Designing a minibinder against 8-oxo-dGTP pyrophosphatase MutT

Target, the NUDIX-family enzyme MutT from Actinomycetes: MDGPDRLRSNGMPEYLVERNPGYFEYQLPISVKLVIDMAGKIPLLMNERDEWELPGGKLEVGETPEVCVCREVFEELDLTVSVEDIIDTWVYEITPLRHAFIVTYGTTYTGRRQPCSSNEHKQLGLFDYADIPSLPMPDPYKQSIHTWQQTLKER

Starting binder, 90 residues: SKWNYEEMKVVLIDKDGNKYEMSLLEFLNSFVDIELIEKLILFDKDGKVVDVLSPEELEDIPGLQMPKAGLDGKLYIRDEDGNLHEIVPQ

Co-folded model of the target and the binder:
């Protein structure tokens, strides 16, 4: 149990908006992430919290989620990719004061270009599926990667 | 949730450099005049910094109670009965 009522009507969590009296909605940024299978290797980026994360980023006004994640992957990894399938969505509680809605896609990369981090502050890693469970990384990202592996095996 | 809300703490730093330490739950129930605040620092249960927010970032948090009152330049927390209690700097 997450504990008793954590908030009263006048002490709402920061990710809730009261639209009408007693009626609350989420107001969250959207991040779009991509699981890229590169001949059995998964590119990941190290973030400022010392955790691995999937490449991707915030959805901008006017983008579709697919365009967003392809743009972010090009910016972060210098790869031109396409989106194959949606894998999952989830609400990421980054901290109690920061939440995001995550949309995760999957793809297979068969091109000859090697990923190259364009951000000098983010480390790039290429990992075998077998190594993913041991990484310092949120469990839902690990689940998304596992789901993609199973999807590809069933093809 | 991986976060232990009940054991997490917040430090507010006002624009004069005064520090106000409270629990995360006390902060979520507080009335804070954003005009007075320079930044907020969020700590986990072990005292590690896990977030730092500017006043602009605090204003973007939906649902946070940010009254306009900075009538006396002090910070307050609201208890369950609606009574305001002044928060003193550490």
């Amino acid at each position: 149990m997450d504990g008793p009522d954590r908030l009263r009507s006048n002490g709402m969590p920061e990710y809730l908006v009261e639209r009408n009296p007693g009626y609350f909605e989420y107001q969250l940024p959207i991040s779009v992430k991509l699981v890229i299978d590169m001949a059995g290797k998964i590119p990941l980026l190290m973030n400022e919290r010392d955790e691995w994360e999937l490449p991707g980023g915030k959805l901008e006004v006017g983008e579709t989620p697919e365009v967003c994640v392809c743009r972010e992957v090009f910016e972060e990894l210098d790869l031109t990719v396409s989106v194959e399938d949606i894998i999952d969505t989830w609400v990421y509680e980054i901290t109690p004061l920061r939440h995001a809605f995550i949309v995760t896609y999957g793809t297979t990369y068969t091109g000859r270009r090697q990923p190259c981090s364009s951000n000098e502050h983010k480390q790039l890693g290429l990992f075998d599926y077998a190594d993913i469970p041991s990484l310092p990384m949120p469990d839902p990202y690990k689940q998304s990667i596992h789901t993609w592996q199973q999807t590809l095996k069933e093809r | 949730s991986k976060w232990n809300y009940e054991e997490m703490k917040v430090v507010l730093i006002d624009k004069d450099g005064n520090k106000y330490e409270m629990s995360l739950l006390e902060f979520l129930n507080s009335f804070v005049d954003i005009e007075l605040i320079e930044k907020l620092i969020l700590f986990d249960k072990d005292g590690k910094v896990v977030d730092v927010l500017s006043p602009e970032e605090l204003e973007d948090i939906p649902g946070l109670q940010m009254p306009k009152a900075g009538l006396d330049g002090k910070l307050y927390i609201r208890d369950e009965d609606g009574n305001l209690h002044e928060i003193v700097p550490q």

The site on the target includes the stretch from E93 to H99, where two strands flank a loop carrying the nonpolar P96 and L97. Elsewhere it offers Y15, V17 and Q27, along with charged residues such as E14, R49, D50, E51 and K58. All structures and binding outcomes here are computed predictions, and none comes from an experiment. Each variant is built on the best design so far, called the reference, and compared with it. The first reference is the starting binder, which cannot be placed reliably on the target.

1. D51G removes an acidic side chain, whose partners are unknown, from the binder's fourth strand. The variant ranks lower, and its placement remains uncertain. Glycine may loosen the strand, or the carboxylate itself may be useful.

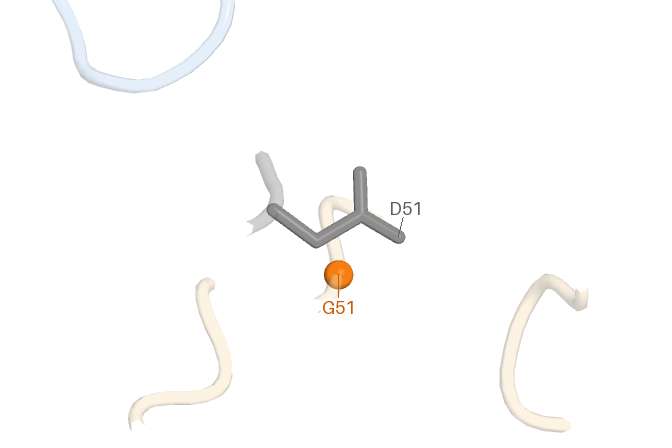
D51G, with the old binder laid onto the new pose and no target residue near enough to draw; close-ups show old side chains in gray, new ones in orange and target residues in blue. In every panel, a dashed line is a polar contact in that particular model; only those that persist from model to model count as bonds in the text.

2. W3Y puts a smaller aromatic ring in the binder's N-terminal loop, where W3 has no assignable contacts. The replacement is predicted to impair binding. No dependable pose emerges, so a need for tryptophan's broad ring is only a guess.

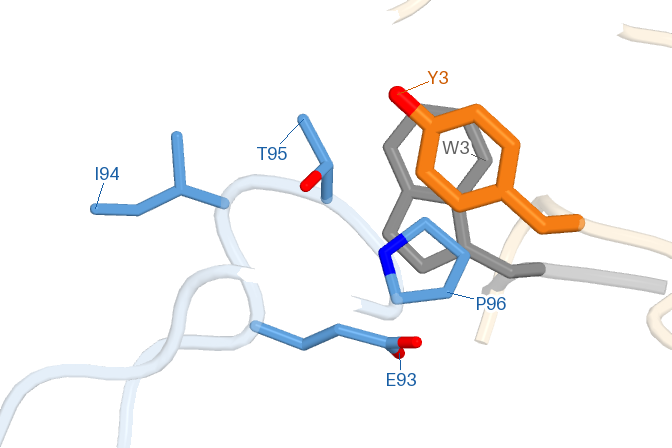
W3Y beside target residues E93, I94, T95 and P96.

3. W3K exchanges the same tryptophan for a flexible, positively charged side chain. It ranks below the reference, with the pose still unresolved. Since neither tyrosine nor lysine substitutes, the size and shape of the indole may matter.

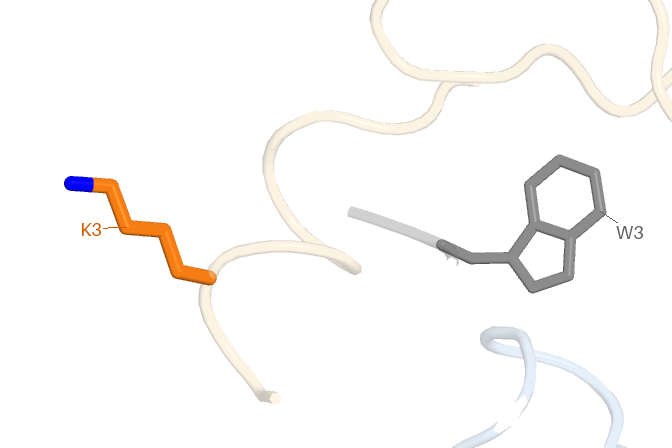
W3K, with the old binder overlaid on the new pose and no target residue in range.

4. D51N keeps roughly the shape of the binder's strand aspartate but removes its charge. This is predicted to destabilize the complex. Contacts remain unknown, but glycine and asparagine both lack the carboxylate, which suggests a role for that group.

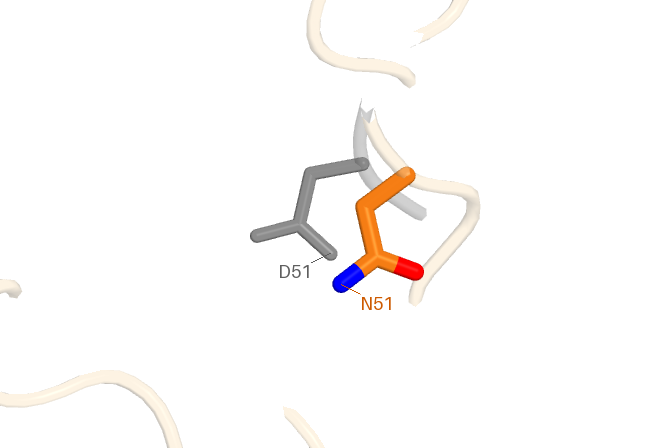
D51N, with the old binder laid onto the new pose and no target residue nearby.

5. W3M+E6Y+E57V changes two loop residues and one in the binder's second helix, none with established partners. The combination ranks lower and has no reliable placement. It gives up an indole and two negative charges together, so the cost cannot be assigned to one replacement.

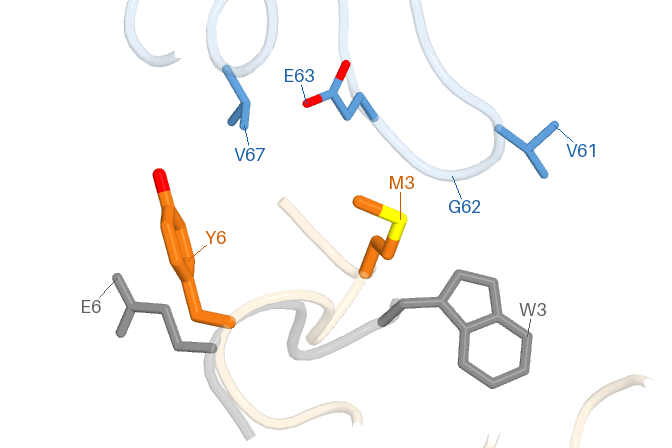
W3M+E6Y near target V61, G62, E63 and V67, with the old binder overlaid on the new pose.

6. L53Q+E80L makes a position in the binder's fourth strand polar and a loop position nonpolar; the old contacts are unknown. Predicted binding is essentially unchanged, and the reference stays. Without a trustworthy pose, two neutral changes are hard to distinguish from two that cancel.

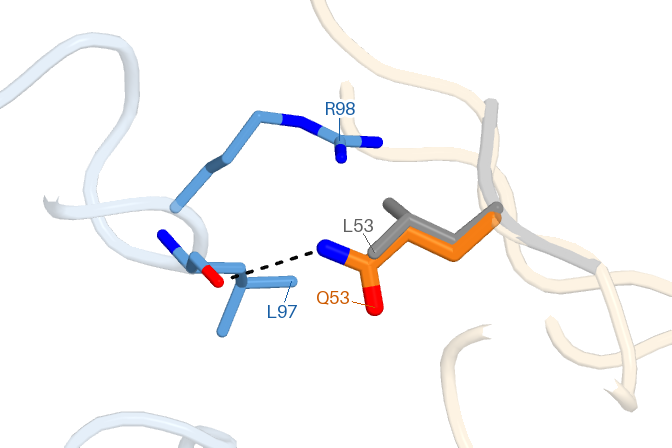
L53Q near target L97 and R98, with the old binder laid onto the new pose.

7. D51A+V52S places small side chains at neighboring positions of the fourth strand, again with no known contacts. The pair is predicted to impair binding, and the pose stays uncertain. Loss of the carboxylate fits the earlier results, although trading the strand-favoring valine for serine could contribute.

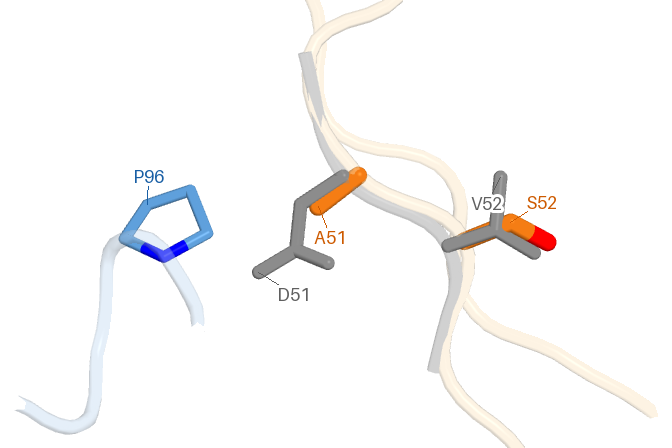
D51A+V52S near target P96, with the old binder superimposed on the new pose.

8. L25E swaps a nonpolar residue of the binder's first helix, its partners undefined, for an acid. The variant ranks higher and becomes the reference. The binder can now be placed on the target, yet E25 makes no persistent contact with it. The benefit may be indirect, perhaps through removal of a nonpolar patch that encourages competing orientations.

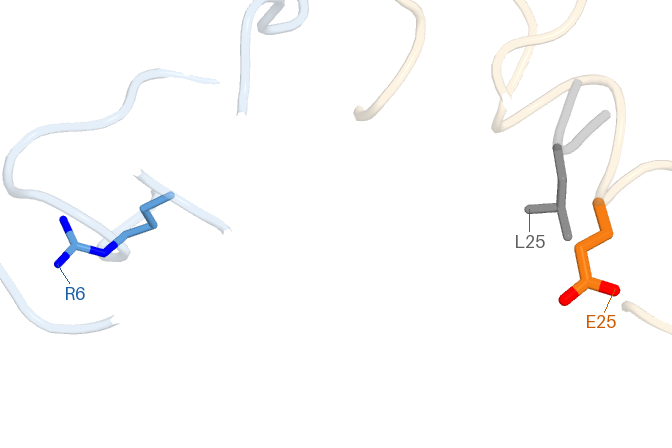
L25E with target residue R6.

9. Y76F+N83I makes the binder's fifth and sixth strands less polar at positions without lasting target contacts. It ranks about level with the reference and is not kept. Neither new residue engages the target. The binder shifts and its P62 settles against target E14, with no evident net benefit.

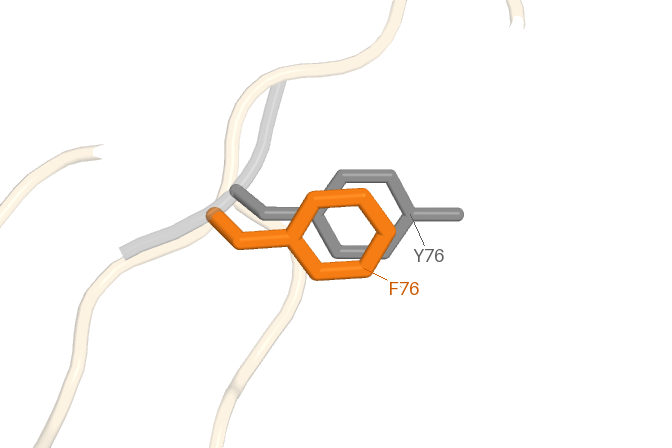
Y76F, with the old binder laid onto the new pose and no target residue close enough to show.

10. E21V+G73L adds nonpolar side chains to the binder's second strand and a loop, where neither original residue holds a target contact. Together they are predicted to destabilize the complex. The pose moves, but neither gains a partner, so contacts do not explain the loss. Leucine might strain a loop suited to glycine.

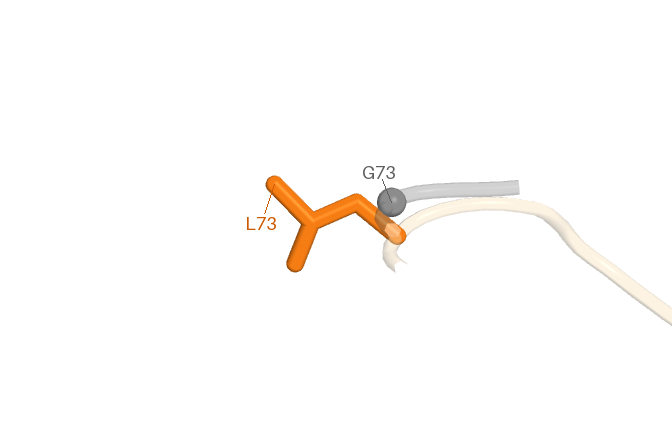
G73L, with the old binder overlaid on the new pose and no target residue in range.

11. L24W enlarges a leucine in the binder's first helix that rests against target P96 and L97. The variant ranks far lower. It no longer has a reliable pose, plausibly because tryptophan is too bulky for the space that leucine fills.

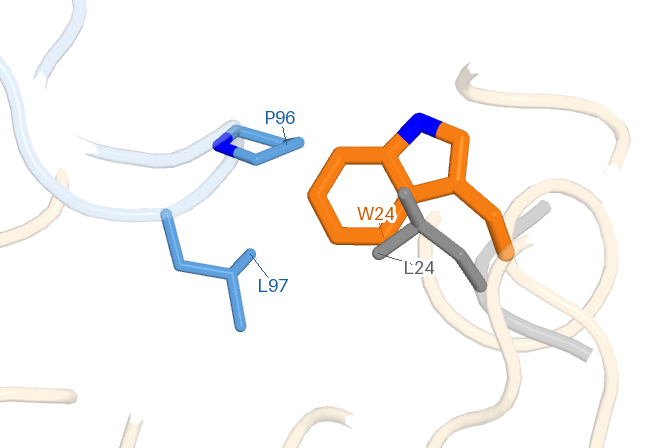
L24W beside target P96 and L97, with the variant laid onto the reference pose.

12. L24E brings a charge to that same contact with target P96 and L97. Binding is predicted to suffer, and the placement becomes uncertain. A carboxylate probably suits this patch poorly, since nonpolar side chains cannot repay the cost of stripping away its water.

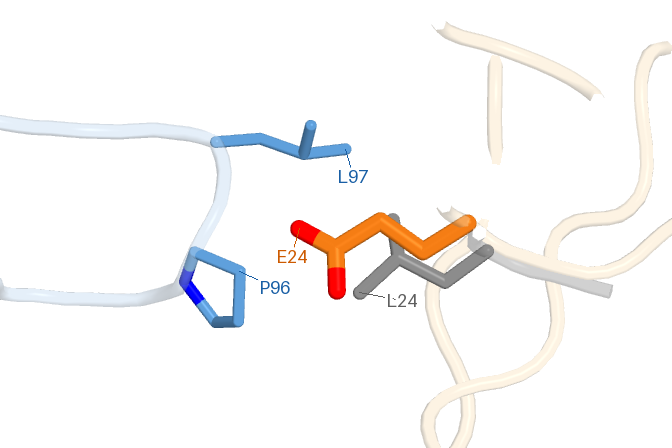
L24E beside target P96 and L97, with the variant overlaid on the reference pose.

13. S1H replaces the binder's first residue, which hydrogen-bonds to target E93, with histidine. The change is predicted to destabilize the complex greatly. No well-defined pose survives. The larger ring may be unable to reproduce serine's close hydrogen bond.

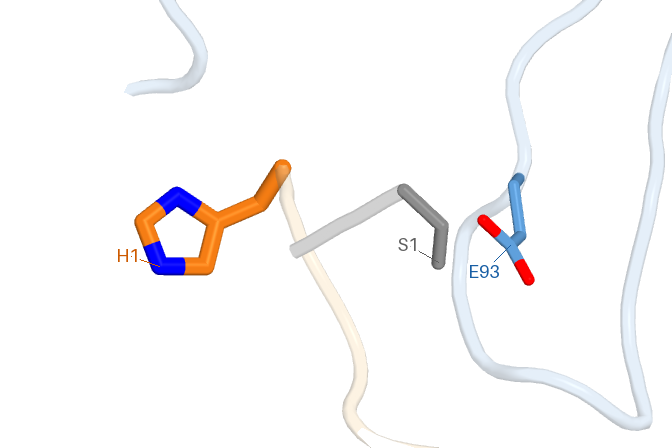
S1H beside target E93, with the variant laid onto the reference pose.

14. V52Y puts a large aromatic residue where the binder's backbone hydrogen-bonds to target R98. The ranking hardly moves, and the reference is retained. In the shifted pose, Y52 only grazes R98. A position that works through its backbone may depend less on its side chain.

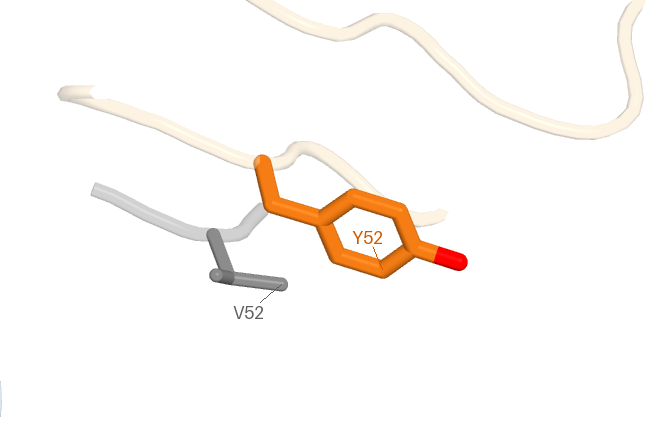
V52Y, with no target residue near enough to draw.

15. L24I keeps the size and nonpolar character of the binder residue lying against target P96 and L97, but moves its branch point. It ranks lower, and the pose becomes unreliable. With tryptophan and glutamate also disfavored, the position seems to need leucine's particular shape. Isoleucine is also less suited to a helix.

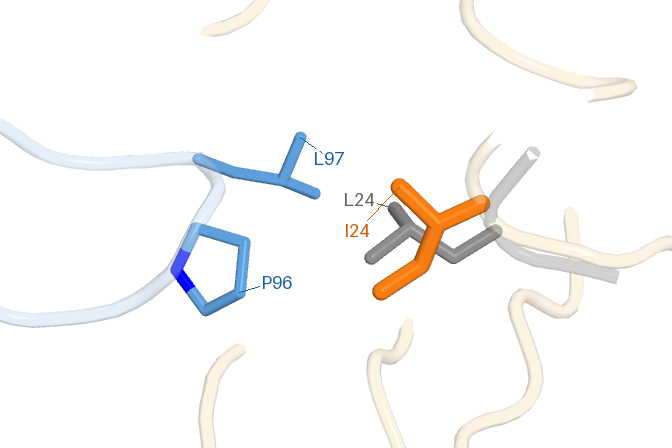
L24I beside target P96 and L97, with the variant superimposed on the reference pose.

16. D51S shortens a binder aspartate that, in the current reference, hydrogen-bonds to target T95, forms a salt bridge with target R98 and lies against both. The replacement is predicted to impair binding, and the binder loses its defined placement. Serine can hydrogen-bond but cannot supply the charge, a lack that may explain why glycine, asparagine and the alanine-containing pair also rank lower.

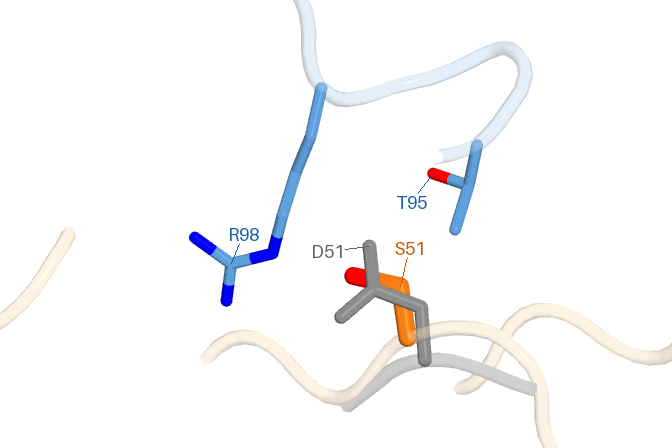
D51S beside target T95 and R98, with the variant laid onto the reference pose.

17. F31K+M66Y changes two nonpolar loop residues of the binder, neither in steady contact with the target. The pair is predicted to stabilize the complex and joins L25E in the reference. The pose shifts, with K31 brushing target D5 and L7 while Y66 has no lasting partner. Lysine may be drawn to the acidic D5, but the contact is marginal and neither replacement is tested alone.

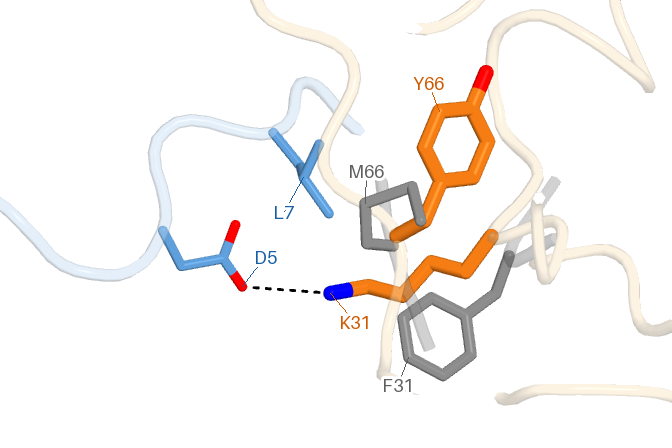
F31K+M66Y with target D5 and L7, the old binder being laid onto the new pose.

18. V49K+D60E+Y76F adds a charge to a binder loop, lengthens an acid in the second helix and removes a hydroxyl from the fifth strand. None of the old residues touches the target consistently. The variant ranks far higher and becomes the reference. E60 forms a salt bridge with target K58, while K49 and F76 have no steady partners. As the pose shifts, binder L42 meets target P96, binder I61 meets target Y15, and the backbone of binder V50 hydrogen-bonds to target R49. Glutamate's longer reach is a plausible cause, but D60E is never isolated, so the credit belongs to the set.

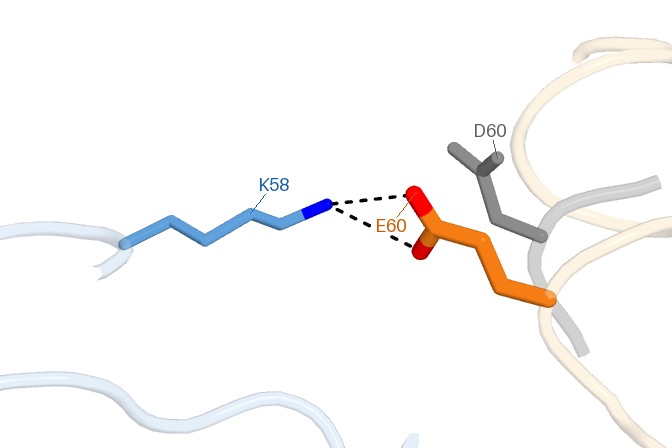
D60E with target residue K58.

The best design overall is variant 18, which carries L25E+F31K+V49K+D60E+M66Y+Y76F. It ranks far above the starting binder, and its interface is predicted with confidence.

Its sequence: SKWNYEEMKVVLIDKDGNKYEMSLEEFLNSKVDIELIEKLILFDKDGKKVDVLSPEELEEIPGLQYPKAGLDGKLFIRDEDGNLHEIVPQ

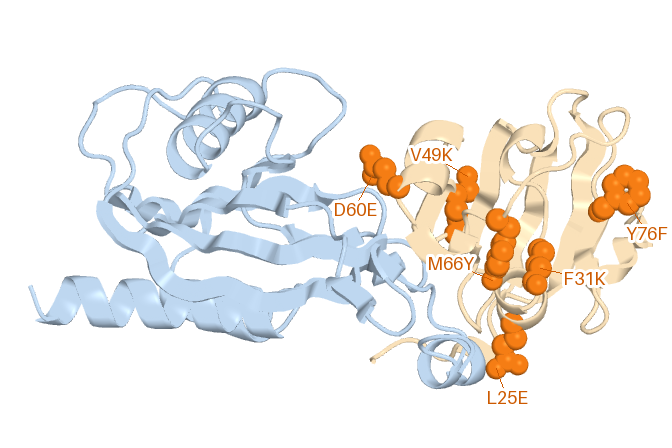
The whole final complex, with the target in pale blue, the binder in pale orange and side chains that differ from the start as orange spheres.

The predictions favor a binder that surrounds target P96 and L97 with well-fitted nonpolar side chains. Binder W3, Y5 and M8 cover P96; F27, L40, L53 and I61 cover L97; and L24 and L42 reach both. Leucine is preferred at position 24 and tryptophan at position 3, where it lies along target residues 93 to 96 and hydrogen-bonds to the backbone of I94. Binder I61 and P62 extend the packing to target Y15, though these, like most of the packing residues, are never varied.

Around this core, the predictions favor matched polar partners. Binder S1 and Y5 hydrogen-bond to target E93, and the acids D51 and E57 pair with target R98. Binder E60 reaches target K58, while binder K2 and K48 pair with target E51 and D50, respectively. Binder V50, V52 and G63 add backbone hydrogen bonds, and position 52 tolerates tyrosine.

The changes to avoid, on these predictions, are removing the carboxylate at binder position 51, giving up W3, putting histidine at position 1, and altering the bulk, charge or branching of L24. Positions without direct contacts still deserve attention, since glutamate in place of leucine at position 25 is predicted to improve binding on its own.